# Side-chain changes in a minibinder against SUB2

The target is the helicase ATP-binding domain of the ATP-dependent RNA helicase SUB2 from Debaryomyces hansenii.

Target sequence: IPQSILGTDVLCQAKSGLGKTAVFVLSTLQQLDPVPGEISTLVICHTRELAYQIRNEYARFSKYMPDVKTEVFYGGTPITRDLEKLKNKDTCPHIVVATPGRLHALVTEKSIRLNNIKSFVIDECDKVLEAVDMRRDVQDIFRNTPHQKQVMMFSATLSQEIRPVCKKFMQNPLEI

Starting binder sequence: SRAEDIRRYARLMRQLAEAFRRYFEAADRYRRSGGDERLRRAADRALAEGIRRTQAFRDLLDEVERR

Backbone model:
Amino acid sequence: IPQSILGTDVLCQAKSGLGKTAVFVLSTLQQLDPVPGEISTLVICHTRELAYQIRNEYARFSKYMPDVKTEVFYGGTPITRDLEKLKNKDTCPHIVVATPGRLHALVTEKSIRLNNIKSFVIDECDKVLEAVDMRRDVQDIFRNTPHQKQVMMFSATLSQEIRPVCKKFMQNPLEI
Amino acid sequence: SRAEDIRRYARLMRQLAEAFRRYFEAADRYRRSGGDERLRRAADRALAEGIRRTQAFRDLLDEVERR
């Protein structure tokens, strides 16, 4: 089934640009079955600027999917706004785009439920996983998601040192 | 019409998802081969197709937003 091929983990080294973002945005939207109150797609990136850019891509490409809700969570703002969105089934997103620190705080506080994640994406994964603090946050976040899920990671650069780190999160990935 | 736009959107979404799947598969074959030139060209063609379909999708969204 085409779904099972798209369900395979992916480690993709590709030049920066909107083409790379479109790959995971559209892939995850194609697979999404929105359930109110359930977060099924998680995208982690290292800056709030990139998080906002990715959220905008989701909003645009989901134009004719009115039930789909996307939210962005990042540090430098009061966490109470995030909590308000998450506690109400009508505002809780299906797709979360977040920086590691804020997402980790939400997980630690038990304000975000990641037990229904079907897609786990890290964009610019070399930058996210090279920093010890961010890597630890991502590891903690990952442990709060189901074992059965699709993991996708994207970066323009993947050193021989970082590639094994990425693959520890993955099962038999397609490596591009 | 709106119904026609929705049908075009759905068709383009399916085609784009398939194009990305083909690119991922072709790129993986090239990487596993250690540099087979025929596989590289196949991956390049698949990527070019994905790029064309991404642009077509953006063009539809731009067109719809103008109306």
């Amino acid at each position: 089934i085409p779904q099972s091929i798209l369900g395979t983990d992916v480690l993709c080294q590709a030049k920066s640009g909107l083409g790379k973002t479109a790959v995971f945005v559209l892939s995850t939207l194609q697979q999404l079955d929105p359930v109110p109150g359930e977060i099924s797609t998680l995208v982690i990136c290292h800056t709030r600027e990139l998080a906002y850019q990715i959220r905008n891509e989701y909003a645009r490409f989901s134009k004719y999917m009115p039930d789909v809700k996307t939210e962005v969570f990042y540090g430098g703002t009061p966490i109470t706004r995030d909590l308000e969105k998450l506690k109400n089934k009508d505002t809780c997103p299906h797709i979360v785009v977040a920086t590691p620190g804020r997402l980790h705080a939400l997980v630690t506080e038990k304000s975000i439920r990641l037990n229904n994640i079907k897609s786990f994406v890290i964009d610019e994964c070399d930058k996210v996983l090279e920093a010890v603090d961010m890597r630890r946050d991502v590891q903690d976040i990952f442990r709060n998601t189901p074992h059965q899920k699709q993991v996708m990671m994207f970066s323009a650069t993947l050193s021989q040192e970082i590639r094994p780190v990425c693959k520890k999160f993955m099962q038999n990935p397609l490596e591009i | 019409s709106r119904a026609e736009d929705i049908r075009r959107y759905a068709r383009l979404m399916r085609q784009l998802a398939e194009a990305f799947r083909r690119y991922f598969e072709a790129a993986d074959r090239y990487r596993r081969s250690g540099g087979d030139e025929r596989l590289r060209r196949a991956a390049d063609r698949a990527l070019a197709e994905g790029i064309r379909r991404t642009q077509a999708f953006r063009d539809l969204l731009d067109e719809v937003e103008r109306r």

All structures and outcomes here are computed rather than measured, so real binding may differ.

## A17G and D62E

Binder A17, in helix 1, grazes target L6 and Q30, while D62, in helix 2, forms a salt bridge with target R60. The variant is predicted to bind more weakly than the starting design, which remains the parent sequence. No reliable bound structure emerges. Glycine may loosen the helix, but its effect cannot be separated from that of D62E.

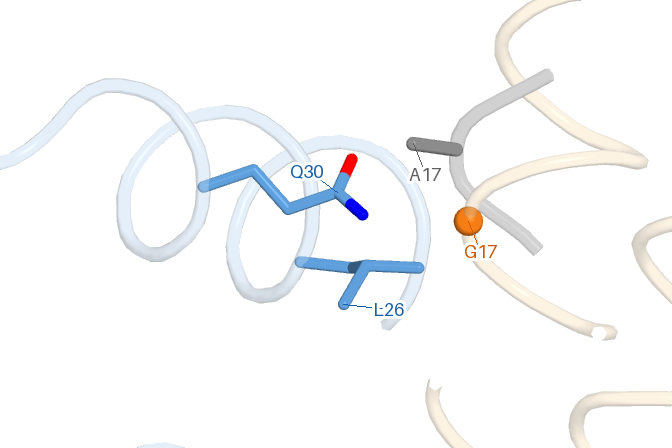
A17G, with the old side chain in gray, the new residue in orange and target L26 and Q30 in blue. Dashes in these pictures mark polar contacts in a single prediction; only those that persist from model to model count as bonds in the text.

## R14K and F20P

In helix 1, R14 has no lasting target contact, whereas F20 rests against target A22, V23 and L26. This pair underperforms in silico and cannot be placed with confidence. Proline is the likelier cause, since it removes an aromatic ring and interrupts helical hydrogen bonding.

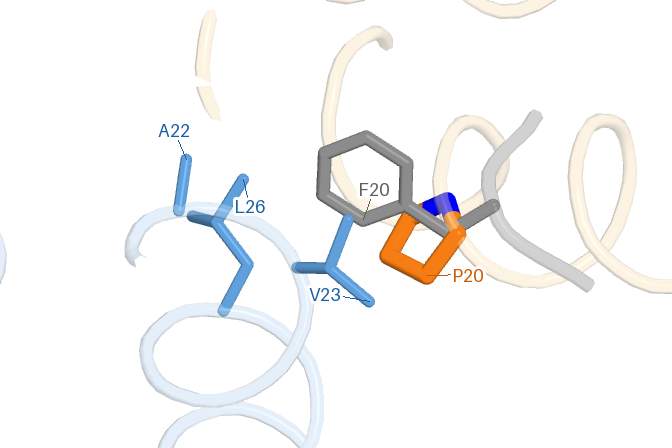
F20P beside target A22, V23 and L26.

## E25V and R58A

Binder E25 touches target I5. R58, in helix 2, pairs with target E57 and lies against F61, close to the like charge of R60. Together the mutations are predicted to be damaging. The binding mode becomes uncertain, so loss of the E57 salt bridge is only a possible explanation.

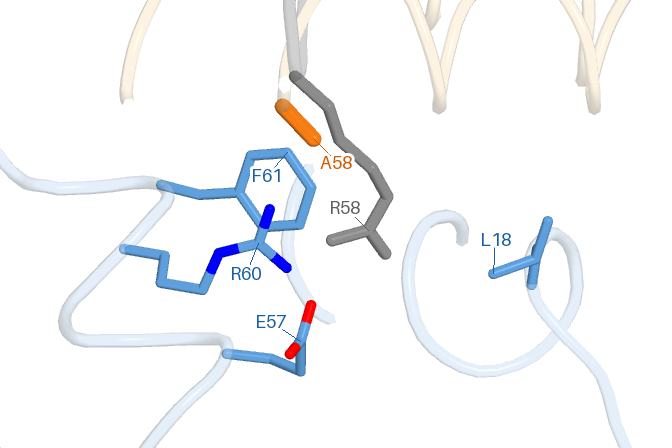
R58A with target L18, E57, R60 and F61.

## D62W

Tryptophan replaces the binder aspartate that pairs with target R60. Predicted binding weakens, and no dependable complex is obtained. Because this mutation stands alone, it suggests that a small acid suits the site better than a bulky, neutral ring.

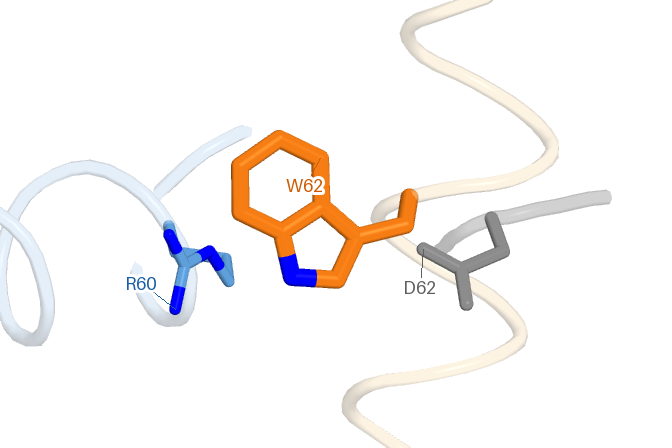
D62W next to target R60.

## R31I and R58A

Binder R31 lies against target E175 and I176, near the positive R163, while binder R58 engages target E57 and F61. The variant is predicted to bind much more weakly. Its placement is unresolved, but shortening a contacting arginine on each helix may remove support from both at once.

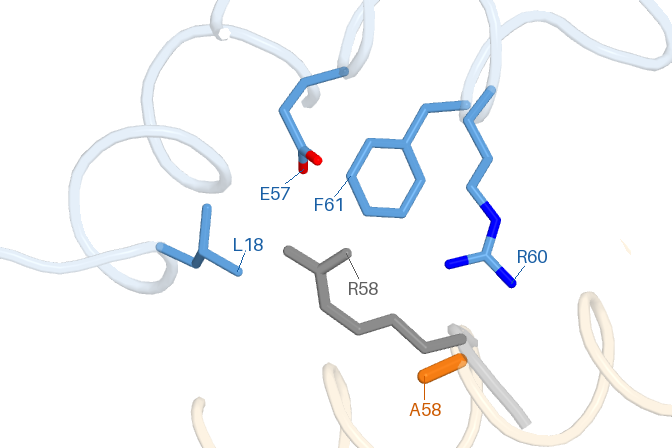
R58A laid onto the parent's pose, with target L18, E57, R60 and F61.

## E25K

This mutation reverses the charge of a helix 1 residue that touches target I5. It is predicted to be tolerated, with no clear gain, and the parent sequence stays. K25 also touches I5, suggesting that the contact relies on the side chain's carbon stem more than its charge.

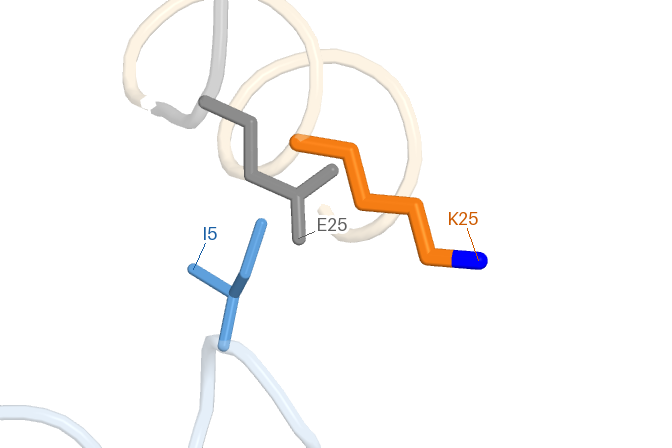
E25K beside target I5.

## Y9T and F20Q

Binder Y9 hydrogen-bonds to the backbone of target F61 and nestles against F61 and Y64. Binder F20 covers target A22, V23 and L26. Replacing both is predicted to be severely damaging, and no trustworthy arrangement remains. Threonine is probably too short to stand in for tyrosine, and glutamine too polar for the hydrophobic patch, though their shares are unknown.

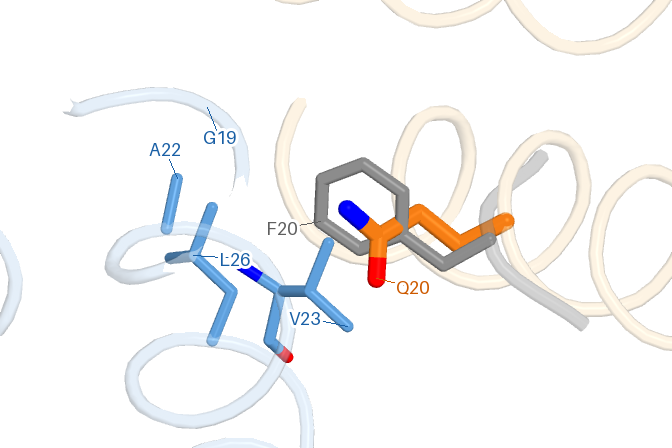
F20Q laid onto the parent's pose, with target G19, A22, V23 and L26.

## F20W and E65D

The binder ring over target A22, V23 and L26 grows, and the helix 2 acid paired with target R60 shortens. The variant outperforms in silico and becomes the parent sequence. W20 sits against target G19 and V23, D65 pairs with target K63, and binder R58 gains packing against R60. Either the broader ring or the shifted salt bridge could account for the gain.

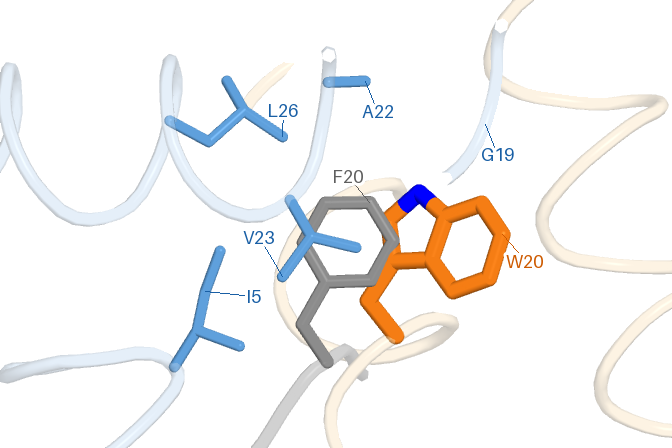
F20W among target I5, G19, A22, V23 and L26.

## Y9H

Histidine replaces the binder tyrosine that contacts target Y64 and bonds to the F61 backbone. The modelled interface improves, and the mutation is carried forward. H9 keeps the hydrogen bond and touches target Y64 and M65, while binder D5 and R21 gain contacts with target Y64 and I5, respectively. A smaller ring that can still donate a hydrogen bond may let helix 1 settle more comfortably.

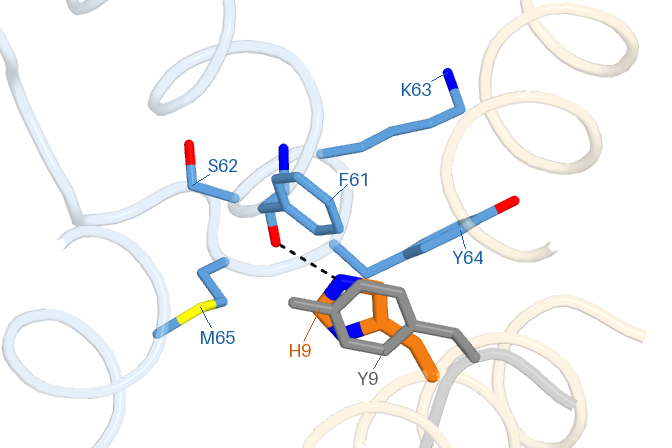
Y9H beside the target stretch from F61 to M65.

## E25I and L60F

Neither E25 in helix 1 nor L60 in helix 2 has a persistent target contact in the current parent. The variant is predicted to bind more tightly, and both mutations are kept. I25 has no stable partner here, but F60 reaches target Y64. Binder A17 gains packing against target L26 and Q30, while T54 and R58 lose theirs against target A22 and R60, respectively. The new aromatic pairing is a plausible cause, although it is not tested alone.

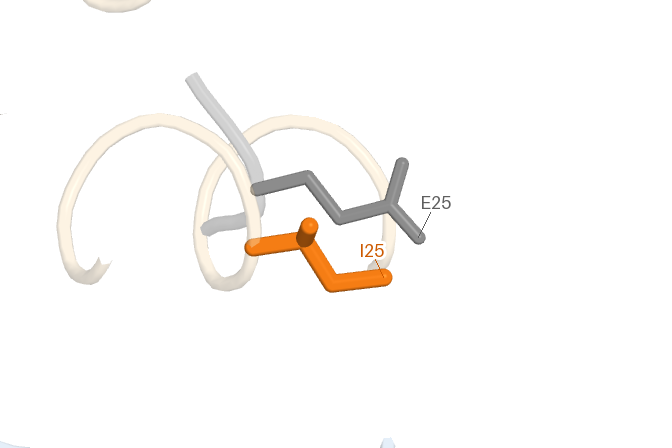
E25I, with no target residue near enough to be drawn.

## R21K and D62E

Binder R21 brushes the target segment from Q3 to L6, and D62 pairs with target R60. With these conservative mutations, the modelled interface deteriorates. K21 rests on target I5, but E62 loses the salt bridge. Each variant replacing D62 has fared worse, which suggests that length matters here as well as charge.

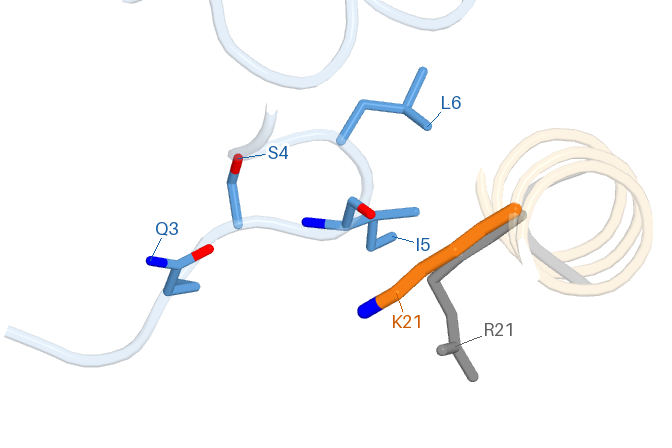
R21K near target Q3, S4, I5 and L6.

## E18W and F24W

In helix 1, E18 has no regular partner, whereas F24 sits among target I5, V10, C12, V23 and I176. The double tryptophan variant underperforms in silico. W18 reaches target I1, but W24 gives up I5 and C12. Binder M13 gains target Q30, and target L26 trades binder A17 for F57. Tryptophan may be too large for the site around position 24, though E18W could also contribute.

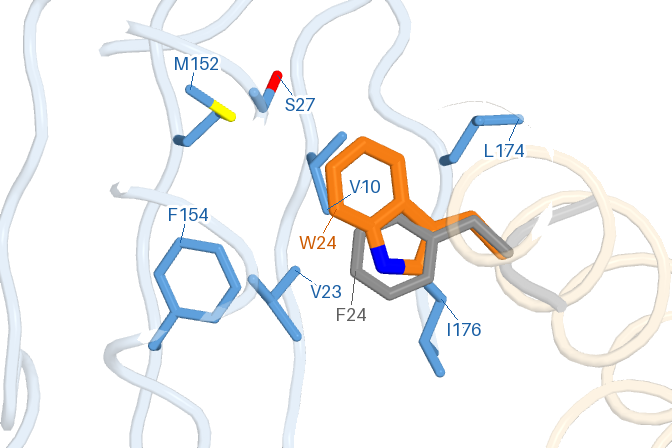
F24W among target residues including V10, V23, F154 and I176.

## E18T and D65Q

Binder E18 lacks a stable contact, while D65 now forms salt bridges with target R60 and K63. Weaker binding is predicted for this variant. Neither new residue holds on to the target, and binder F24 loses target I5. Removing the negative charge beside this basic patch is the likeliest reason.

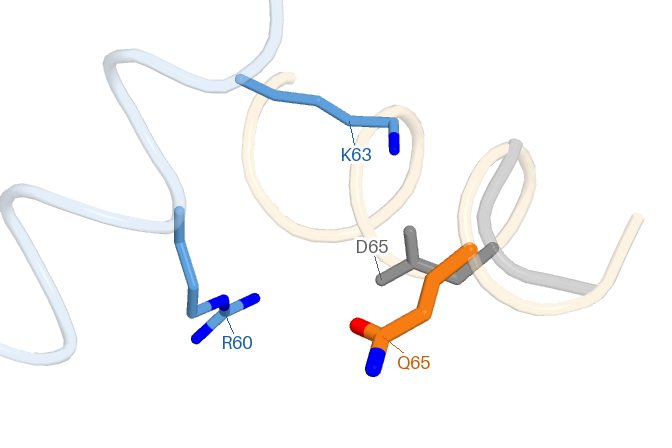
D65Q with target R60 and K63.

## R21N and R31Q

Binder R21 skims target Q3 to L6, and R31 forms a salt bridge with target E175 near the like-charged R163. The variant performs about as well in silico as the parent sequence and is not adopted. N21 touches target I5, Q31 hydrogen-bonds to the E175 backbone, and binder F60 loses target Y64. New contacts and reduced repulsion may offset the losses.

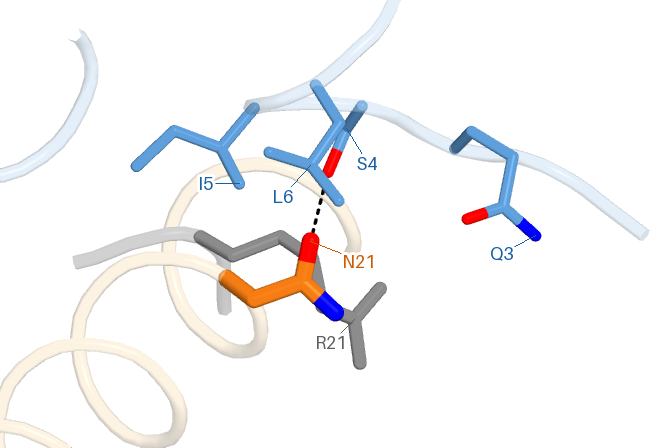
R21N alongside target Q3, S4, I5 and L6.

## M13L

M13, in helix 1, lies against target L26, L29 and M65. Leucine is predicted to be damaging here. It retains only the L26 contact, probably because its shorter, branched side chain lacks methionine's flexible reach.

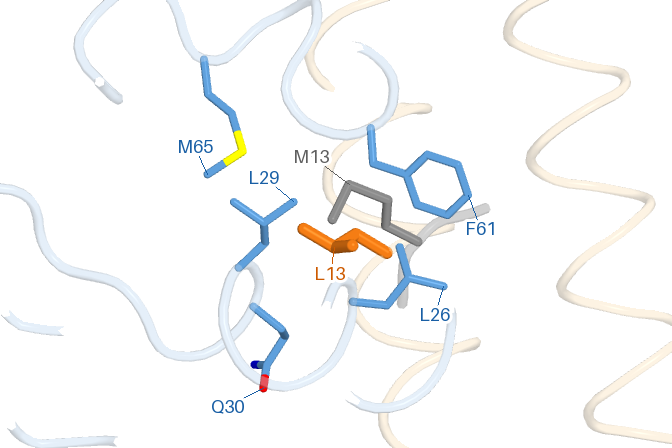
M13L with target L26, L29, Q30, F61 and M65.

## D5V and H9V

Binder D5 touches target Y64, while H9 contacts target Y64 and M65 and bonds to the F61 backbone. The modelled interface deteriorates sharply. Both valines touch Y64, but the hydrogen bond and the M65 contact disappear. Helix 2 contacts also shift, with gains at binder R58, L61 and D65 and losses at F60 and V64. The inability of valine's side chain to hydrogen-bond makes H9V the stronger suspect, although it is not isolated.

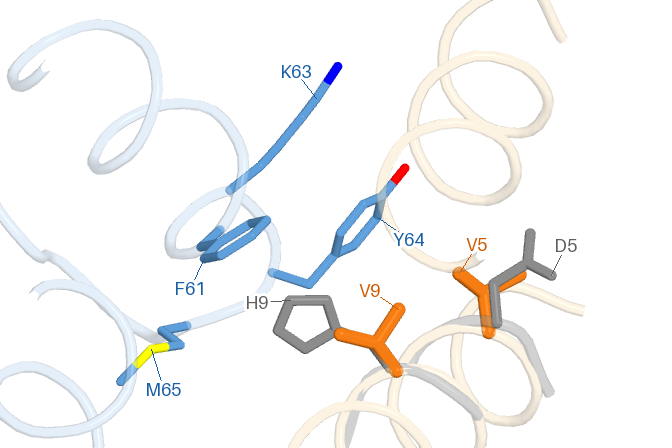
H9V and D5V beside target F61, K63, Y64 and M65.

## L16A

This mutation trims a helix 1 leucine that leans on target L26. The variant is predicted to bind much more tightly and becomes the parent sequence. A16 still touches L26. Binder R14 gains packing and a backbone hydrogen bond with target Q30, and F24 exchanges target I5 for F154, while M13 loses target L26. Leucine may have propped the helix away from a better fit.

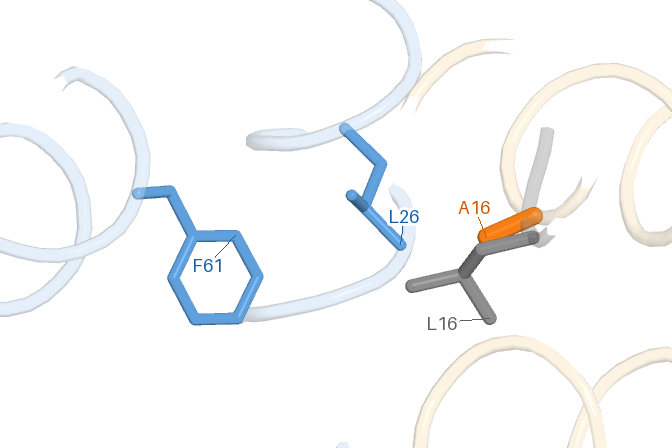
L16A next to target L26 and F61.

## The resulting design and what the target favors

The best design overall carries Y9H, L16A, F20W, E25I, L60F and E65D. It far outperforms the start in silico, and its interface is predicted with confidence.

Final binder sequence: SRAEDIRRHARLMRQAAEAWRRYFIAADRYRRSGGDERLRRAADRALAEGIRRTQAFRDFLDEVDRR

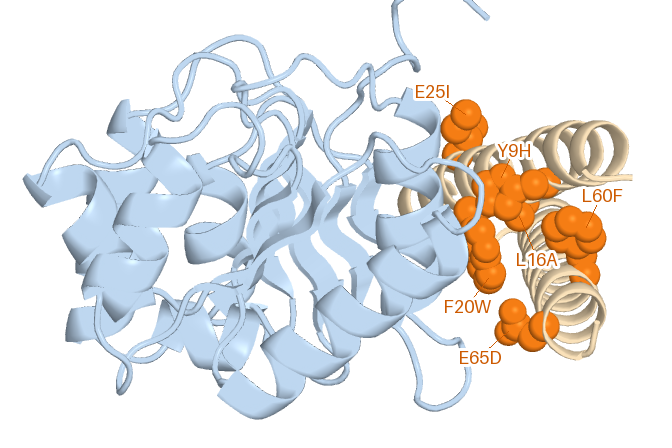
The final complex, with the target in pale blue, the binder in pale orange and side chains that differ from the start as orange spheres.

Along binder helix 1, the predictions favor side chains of closely matched size. Single mutations support histidine at 9, bonded to the target F61 backbone, methionine at 13, reaching target L29 and M65, and alanine at 16, against target L26. Paired mutations give less direct support to tryptophan at 20, over target V23, and phenylalanine at 24, among target V10, V23, F154 and I176. Binder positions 21, 25 and 31 appear more permissive, although I25 touches target I5 in the final complex.

On helix 2, the favored pattern is arginine at 58 for target E57, phenylalanine at 60 for target Y64, and aspartates at 62 and 65 for the basic patch of target R60 and K63.

The predictions argue against leucine at binder position 13 or 16 and against replacing D62. With less certainty about individual causes, they also disfavor glycine or proline within helix 1, short branched residues at 9, glutamine at 20, tryptophan at 24, and loss of charge at 58 or 65.